# Minibinder design against DprA

The target is DNA-processing protein DprA from Bacilli.

Target sequence: MTTREIAGLAEIAAPKLTKFLKSMEMIFNRKDSLYMEYLCGGFVTILDDDYPNTLREIYNPPAAFFYLGDIDLLKYKSIAIVGAREATWYGKRVTRELVRGLVDNCFVTVSGMALGIDTYVHEETIIAKGKTIAVVGCGFDTVYPIKNARLHEEIACNHLIITEYIRTSRPLPFHFPSRNRIIAGISKGTCIVEAKKRSGSLITAQLALDMGHEVFAVPGNILLPSSEGCHKLIQDGAKCVTCFSDILEEFYN

Starting binder sequence: MESERERERRRALRIVLRQLRDEIQIYDDLPDDDDDDDDDDDLEEIVLKQIFFYLYVLRRILSRS

Predicted starting complex, target first:
């Protein structure tokens, strides 16, 4: 396939594509240098057998992703649990109870390593001796947020962390909405624990709905803003969840 | 008649090409800055390396028979 044919298929001006290919020629001719720049572990392309079929079938699937840890965790049934970066004590306690129940029933937890609910999901899974998958929005040379450096290391060593981004990629703002499609796409369903009206975790919920996946939301105090997003999800048809059994029954019938 | 394997390969090619195009668009939308603004230089290099990774994946797909 010629450069002109590739440019036509990609809708890229042929001279621009030629410029990038010339710039890349030194990298292709230095195979070891390419691996040193891109790899800190393994990667999976959409053609590889290890690429999850559920992820392959979403809108705009990642062409490849990188990983540290046990890639086989993607083969197990899993639930995404996400929520507010400024979680309340209530959100933390609910996360613990849900995670314990799901782990006891052989579910892998999935979250995004953000502050708040995401952090509690991963931590409570580890405490419960379960397995967890973190999906991040930057390359593995950067730990984001930096407060989660120890958690990042634990998940990389004993669980699974994945990213769409090359090793040196910094956490750019547009990476995080894009990352959320992977959280939703690899999970059987998505549970929102706490979310304000305009929370970023509601993006993950909408992506899961668009994929035809189950969406769960935890109710809270109607007089506080911390659960307004969850209440809206419930009003729009998300399943109201007060215990882990409410999640499990959608997958055991 | 197209085999299932060739259909999967063609779909993979379209996905890689779309992500390549999208990343090149990000590169084109970066500030055109000739001076030594340090943060902008790092961002340009990151985006360029991501483009190179997608070109590497593309080459891998095209070299399979």
């Amino acid at each position: 396939m010629t450069t002109r044919e590739i440019a036509g298929l990609a809708e890229i001006a042929a001279p621009k594509l030629t410029k990038f290919l010339k710039s890349m020629e030194m990298i292709f001719n230095r195979k070891d240098s390419l691996y040193m720049e891109y790899l800190c572990g393994g990667f999976v392309t959409i053609l590889d057998d290890d690429y999850p079929n559920t992820l392959r079938e979403i809108y705009n699937p990642p062409a490849a992703f990188f990983y540290l840890g046990d890639i086989d965790l993607l083969k197990y049934k899993s639930i995404a649990i996400v929520g507010a970066r400024e979680a309340t004590w209530y959100g933390k306690r609910v996360t613990r109870e849900l995670v314990r129940g799901l782990v006891d029933n052989c579910f892998v937890t999935v979250s995004g390593m953000a502050l708040g609910i995401d952090t509690y999901v991963h931590e409570e899974t580890i405490i419960a001796k379960g397995k967890t998958i973190a999906v991040v929005g930057c390359g593995f040379d950067t730990v984001y947020p930096i407060k989660n450096a120890r958690l990042h290391e634990e998940i990389a060593c004993n669980h699974l962390i994945i990213t769409e981004y090359i090793r040196t990629s910094r956490p750019l703002p547009f990476h995080f909405p894009s990352r959320n499609r992977i959280i939703a796409g690899i999970s059987k369903g998505t549970c929102i624990v706490e979310a304000k009206k305009r929370s970023g975790s509601l993006i993950t919920a909408q992506l899961a709905l668009d994929m035809g996946h189950e969406v769960f939301a935890v109710p809270g105090n109607i007089l506080l803003p911390s659960s307004e997003g969850c209440h809206k999800l419930i009003q729009d048809g998300a399943k109201c969840v007060t215990c882990f059994s409410d999640i499990l029954e959608e997958f055991y019938n | 008649m197209e085999s299932e394997r060739e259909r999967e390969r063609r779909r993979a090619l379209r996905i890689v090409l779309r992500q390549l195009r999208d990343e090149i668009q990000i590169y084109d939308d970066l500030p055109d800055d000739d001076d030594d603004d340090d943060d902008d230089d790092d961002l340009e290099e990151i985006v360029l390396k991501q483009i190179f990774f997608y070109l590497y994946v593309l080459r891998r797909i095209l070299s399979r028979s």

All structures and effects described here come from computation, not from experiment.

Mutant 1. For p.Arg59Lys, predicted binding is on a par with the reference, meaning the best design so far, here the starting binder. Binder Arg59, in helix 2, only grazes target Phe28, and lysine makes no lasting contact. Exchanging positive side chains at such a marginal site seems to matter little, and the edit is not kept.

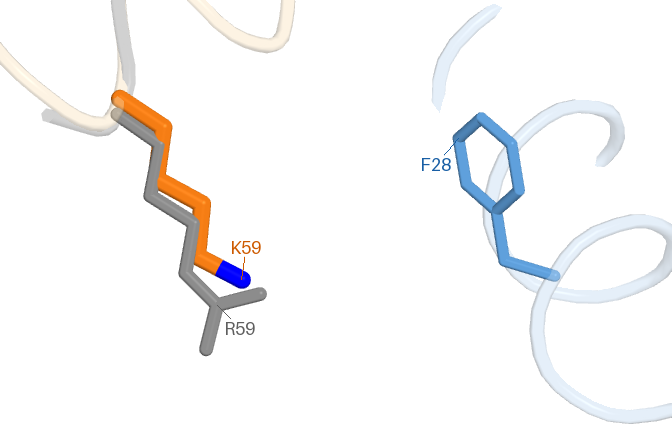
The p.Arg59Lys edit near target Phe28, with the old side chain in gray, the new one in orange and the target residue in blue. In every panel, a dashed line is a polar contact in that particular model; the description keeps to bonds found in a majority of the models.

Mutant 2. The p.Ile26Tyr variant shows no gain and no loss in modelled binding. Isoleucine and tyrosine at this helix 1 position both rest against target Phe174. The aromatic ring finds no additional partner, which may be why its bulk brings no benefit. The reference keeps Ile26.

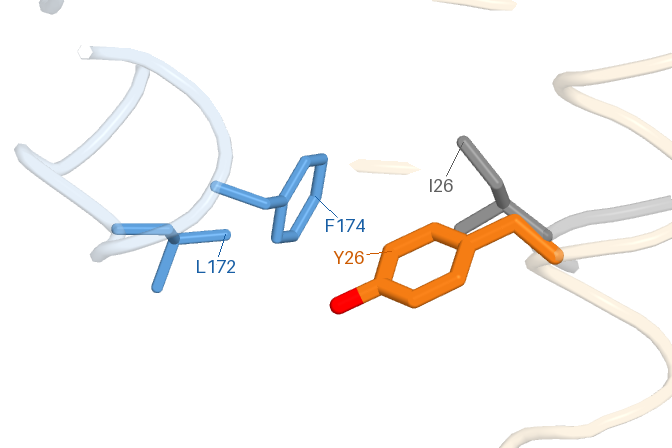
The p.Ile26Tyr edit with target Leu172 and Phe174.

Mutant 3. Applied together, p.Ile26Gln, p.Asp28Asn, p.Ile51Met and p.Tyr56Arg yield a far looser predicted binder. In the reference, helix 1 sets Ile26 against target Phe174 and Asp28 in a salt bridge with target Lys16. In helix 2, Ile51 meets target Phe20, while Tyr56 lies against target Phe28 and Phe43 and hydrogen-bonds to target Tyr35. The mutant cannot be placed reliably, so its contacts are unknown. A charge among aromatic rings and a lost ion pair are both plausible costs. None of the edits is kept.

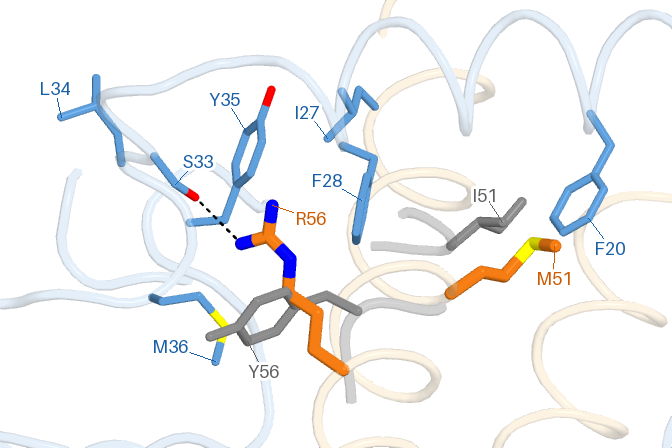
The p.Tyr56Arg and p.Ile51Met edits with target residues including Phe20, Phe28 and Tyr35.

Mutant 4. The set p.Ala12Met, p.Ile24Leu, p.Phe53Tyr and p.Arg64His greatly weakens predicted affinity. Beforehand, binder Ala12 touches target Leu47, binder Ile24 meets target Ile12, Lys16 and Phe20, and binder Arg64 pairs with target Asp48. Binder Phe53, in helix 2, sits among target Tyr38, Phe43, Ala64, Phe66 and Ile166. An added hydroxyl may suit that largely nonpolar pocket poorly, but with combined edits and an uncertain structure the cause stays open. The reference stands.

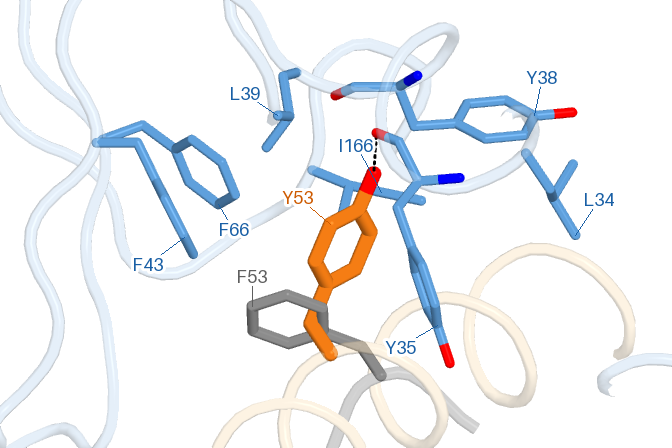
The p.Phe53Tyr edit with target residues including Tyr38, Phe43, Phe66 and Ile166.

Mutant 5. With p.Arg18Ser, the binder's computed hold on the target is neither tighter nor looser. Arg18, in binder helix 1, leans on target Asn60 and hydrogen-bonds to it, whereas the short serine has no stable partner. The salt bridge from binder Lys49 to target Glu37 also goes. These polar contacts appear dispensable, but without a gain Arg18 stays.

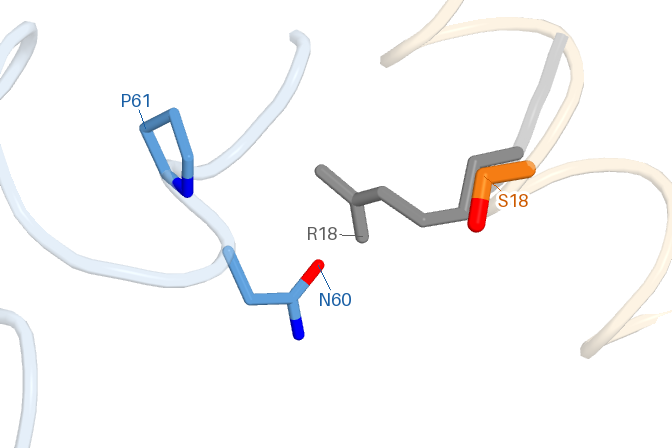
The p.Arg18Ser edit with target Asn60 and Pro61.

Mutant 6. Our model estimates that p.Leu20Tyr diminishes binding. Leu20, in binder helix 1, makes a hydrophobic contact with target Ile12, and with tyrosine the binding mode becomes uncertain. The larger, rigid ring and its polar tip may not fit where leucine does. Leu20 is retained.

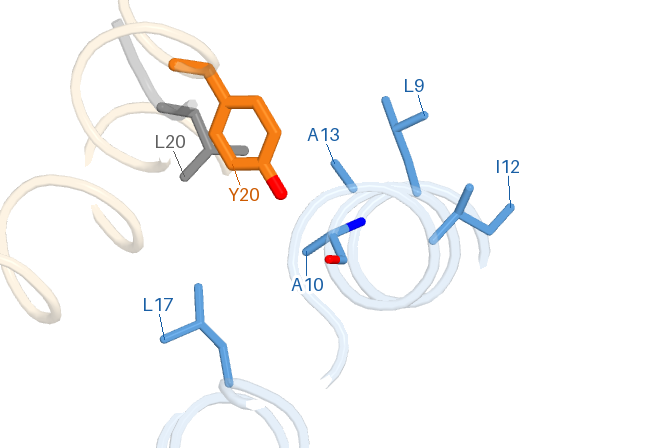
The p.Leu20Tyr edit with target residues including Leu9, Ile12 and Leu17.

Mutant 7. For p.Leu43Val, the predicted result is a large gain in binding over the reference. Both side chains, in binder helix 2, touch target Leu172. Binder Ile46 now reaches that leucine too, binder Phe53 trades target Tyr38 for Leu39, and binder Lys49 loses its polar links to target Glu37 and Tyr38. The shorter valine may let the helix settle closer, though the contacts hardly explain the size of the gain. This mutant becomes the reference.

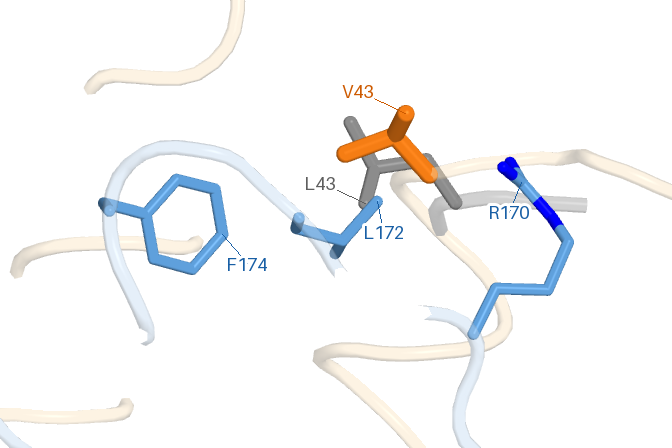
The p.Leu43Val edit with target Arg170, Leu172 and Phe174.

Mutant 8. The variant with p.Glu8Met, p.Arg60Ile, p.Ile61Phe and p.Arg64Trp is a keeper, predicted to bind better. Late in helix 2, binder Ile61 touches only target Leu47, whereas phenylalanine spreads over target Thr45, Ile46, Leu47 and Ala63. In the binder's following loop, Trp64 also meets target Leu47, replacing an arginine that has no stable contact in the reference. Binder position 60 gives up target Thr45 and a salt bridge to target Asp48, and now just brushes target Phe43. Binder position 8 skims target Leu47 either way. Broader nonpolar coverage plausibly outweighs the lost ion pair, although no single edit can be credited. All four join Val43 in the new reference.

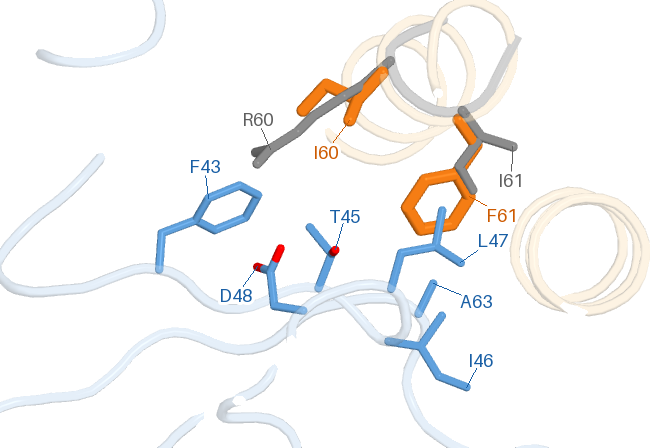
The p.Ile61Phe and p.Arg60Ile edits with target Phe43, Thr45, Ile46, Leu47, Asp48 and Ala63.

Mutant 9. Applied to this binder, p.Gln19Asn, p.Tyr27Arg, p.Asp42Glu and p.Phe52Tyr yield looser predicted binding. In helix 1, the shorter Asn19 keeps the hydrogen bonds to the backbone of target Pro61 and Ala63 but loses the one to target Asn60. In helix 2, Tyr52 keeps target Ile27 and loses target Ser23. Binder Arg27 still lies on target Phe20, and binder Glu42 still pairs with target Arg170. Reduced reach at 19 or added polarity at 27 or 52 could be responsible. The set is dropped.

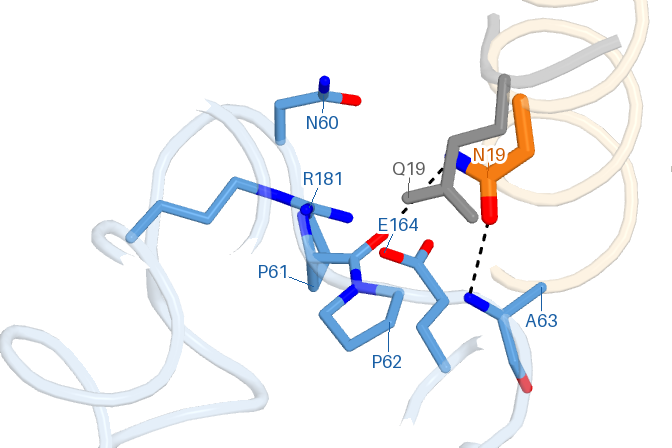
The p.Gln19Asn edit with target residues including Asn60, Pro61 and Ala63.

Mutant 10. The edit p.Tyr56Phe leaves predicted affinity about as it is. The binder's ring stays against target Tyr35 and picks up target Phe28, while binder Gln50 loses its hydrogen bond to the backbone of target Ile166. The hydroxyl appears unnecessary on this aromatic patch, but removing it gains nothing, so Tyr56 remains.

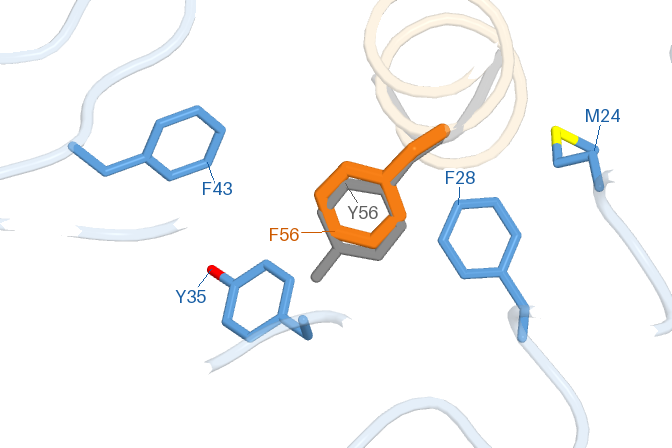
The p.Tyr56Phe edit with target Met24, Phe28, Tyr35 and Phe43.

Mutant 11. With p.Glu4Lys, p.Ile26Lys, p.Glu45Asp and p.Tyr56Phe, the modelled hold is neither tighter nor looser. Binder positions 4 and 45 have no persistent target contact before or after. Binder Lys26 preserves the contact with target Phe174, and binder Phe56 this time lies against target Tyr38 and Phe43 instead of Tyr35, suggesting that the ring has several comparable resting places. The reference is unchanged.

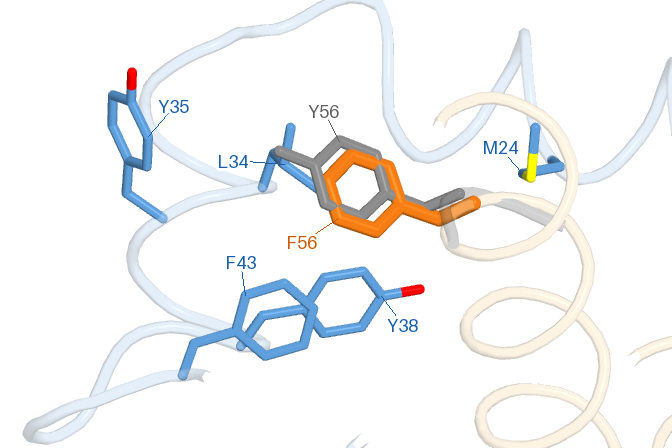
The p.Tyr56Phe edit with target residues including Tyr35, Tyr38 and Phe43.

Mutant 12. Our model estimates that p.Ile26Leu, p.Phe52Tyr, p.Phe53Leu and p.Leu55Glu together sharply diminish binding. No dependable complex emerges. In the reference, Leu55 of helix 2 lies on target Phe20, Leu21 and Met24, a greasy surface that offers a carboxylate nothing in exchange for shedding water. Leucine may also underfill the pocket occupied by binder Phe53. The contributions cannot be separated, and the edits are discarded.

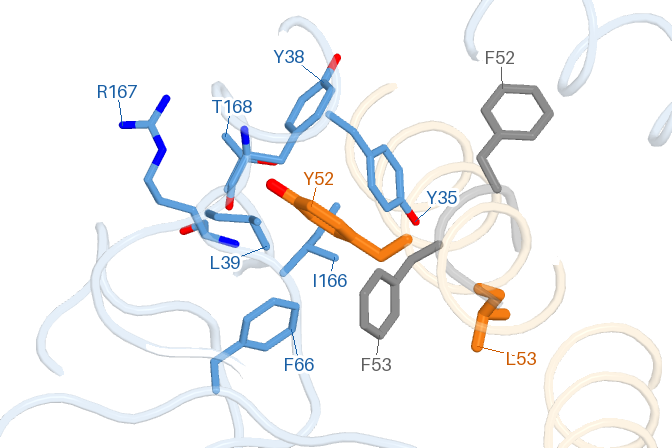
The p.Phe53Leu and p.Phe52Tyr edits, overlaid on the reference pose, with target residues including Tyr38, Phe66 and Ile166.

Mutant 13. For p.Met8Tyr, p.Arg11Gln, p.Arg18His and p.Leu55Asn, the result is a large predicted loss of binding. In the reference's helix 1, Met8 grazes target Leu47, Arg11 hydrogen-bonds to the backbone of target Arg56, and Arg18 engages target Tyr59 and Asn60. The mutant's placement is unresolved. A polar residue again replaces binder Leu55, which could spoil its hydrophobic contacts, though the helix 1 edits may contribute. Nothing is carried forward.

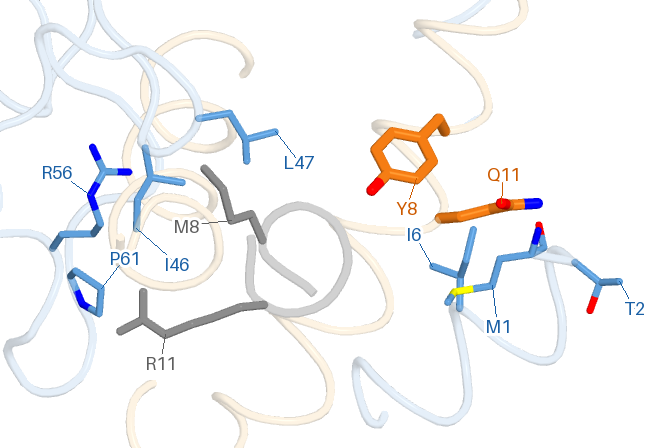
The p.Arg11Gln and p.Met8Tyr edits, overlaid on the reference pose, with target residues including Leu47, Arg56 and Pro61.

Mutant 14. The p.Asp40Asn variant brings no gain and no loss in computed binding. Neither side chain at this position in binder helix 2 engages the target consistently, which probably explains why removing the charge has so little effect. Asp40 stays.

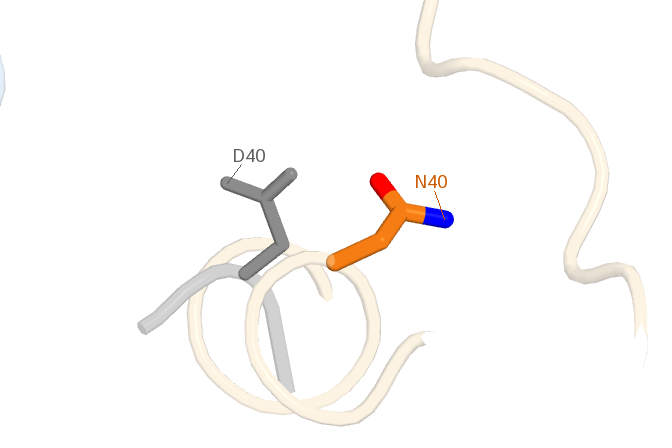
The p.Asp40Asn edit, with no target residue near enough to be drawn.

Mutant 15. Applied alone, p.Ile26Lys yields a binder predicted to match the reference. Lysine rests on target Phe174 as isoleucine does, presumably through the hydrocarbon part of its side chain. Together with the tyrosine result, this suggests a partly exposed site where a polar tip can remain in water. The edit is not adopted.

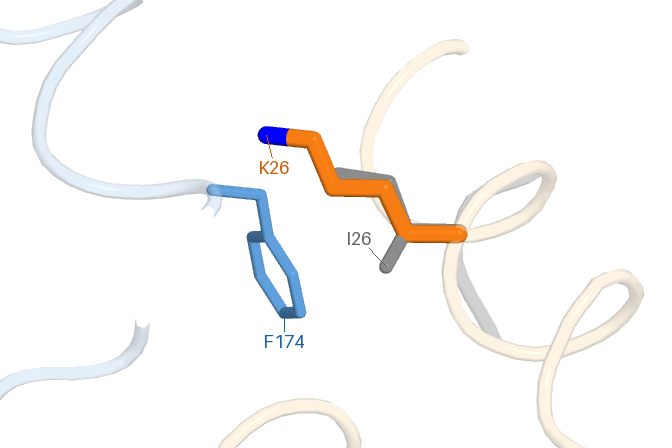
The p.Ile26Lys edit with target Phe174.

Mutant 16. The edit p.Phe53Asp severely weakens predicted affinity. Binder Phe53 nestles among target Phe43, Ala64, Phe66 and Ile166, and with aspartate the binder has no well-defined position on the target. A short, charged group would leave this pocket unfilled and be costly to bury. Here the loss belongs to position 53 alone, and the reference keeps phenylalanine.

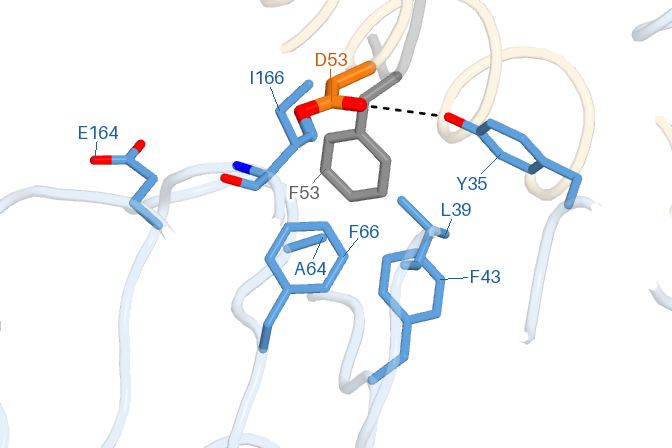
The p.Phe53Asp edit with target residues including Phe43, Ala64, Phe66 and Ile166.

Mutant 17. With p.Asp42Glu, the expected hold on the target is essentially unchanged. The longer acid in binder helix 2 keeps the salt bridge to target Arg170 and also lies against that residue. Either length seems to serve, suggesting that this edit is not by itself behind the loss in mutant 9. Asp42 is retained.

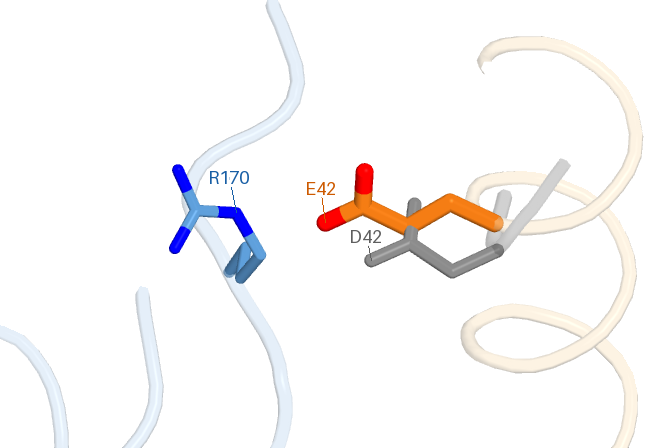
The p.Asp42Glu edit with target Arg170.

Mutant 18. Our model estimates that p.Arg21Ala, p.Lys49Phe, p.Phe53Ile and p.Leu55Met greatly diminish binding. The complex is too uncertain to show new contacts. Alanine cannot reproduce the salt bridge from binder Arg21 to target Glu11, and branched isoleucine may fit poorly where the flat ring of binder Phe53 sits. Replacing binder Lys49, against target Tyr38 and Ile166, or binder Leu55, on its hydrophobic patch, could also contribute. The set is rejected.

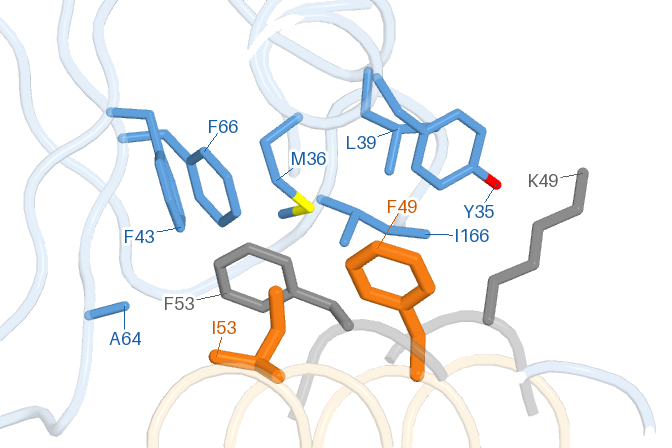
The p.Phe53Ile and p.Lys49Phe edits with target residues including Tyr35, Phe43, Phe66 and Ile166.

The best design overall is mutant 8, carrying p.Glu8Met, p.Leu43Val, p.Arg60Ile, p.Ile61Phe and p.Arg64Trp. It is predicted to bind far better than the starting binder, and its interface is modelled with confidence.

Final binder sequence: MESERERMRRRALRIVLRQLRDEIQIYDDLPDDDDDDDDDDDVEEIVLKQIFFYLYVLRIFLSWS

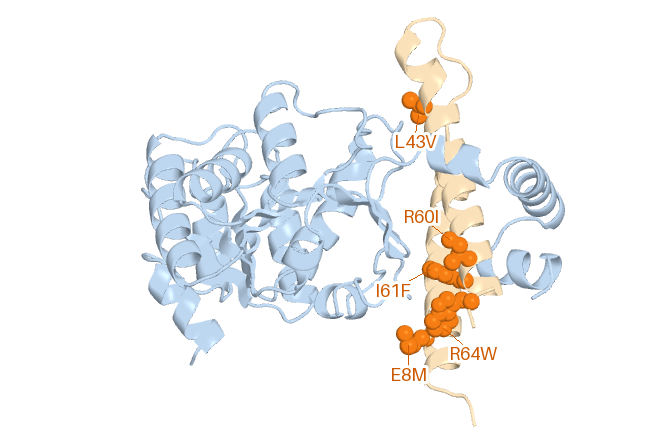
The final complex, with the target in pale blue, the binder in pale orange and side chains that differ from the start as orange spheres.

Against DprA, the predictions favor a hydrophobic face on binder helix 2. Phenylalanine at 53 fills the pocket of target Phe43, Ala64, Phe66 and Ile166, leucine at 55 covers target Phe20, Leu21 and Met24, and either tyrosine or phenylalanine serves at 56. The clearest single gain comes from valine in place of leucine at binder position 43, against target Leu172. Large aromatics at binder positions 61 and 64, around target Leu47, are favored as part of a combined change.

Around this core, the favored binder keeps leucine at 20, glutamine at 19 for hydrogen bonds to target Asn60 and the nearby backbone, and complementary charges at 21, 28 and 42, facing target Glu11, Lys16 and Arg170 respectively. The need for these polar contacts is not tested individually. Binder positions 18, 26, 40 and 59 tolerate the single edits tried, without benefit. The predictions argue against aspartate at 53 and tyrosine at 20. Less directly, they disfavor other replacements of binder Phe53, replacements of Leu55 and arginine at 56, all seen only in combinations that fare far worse.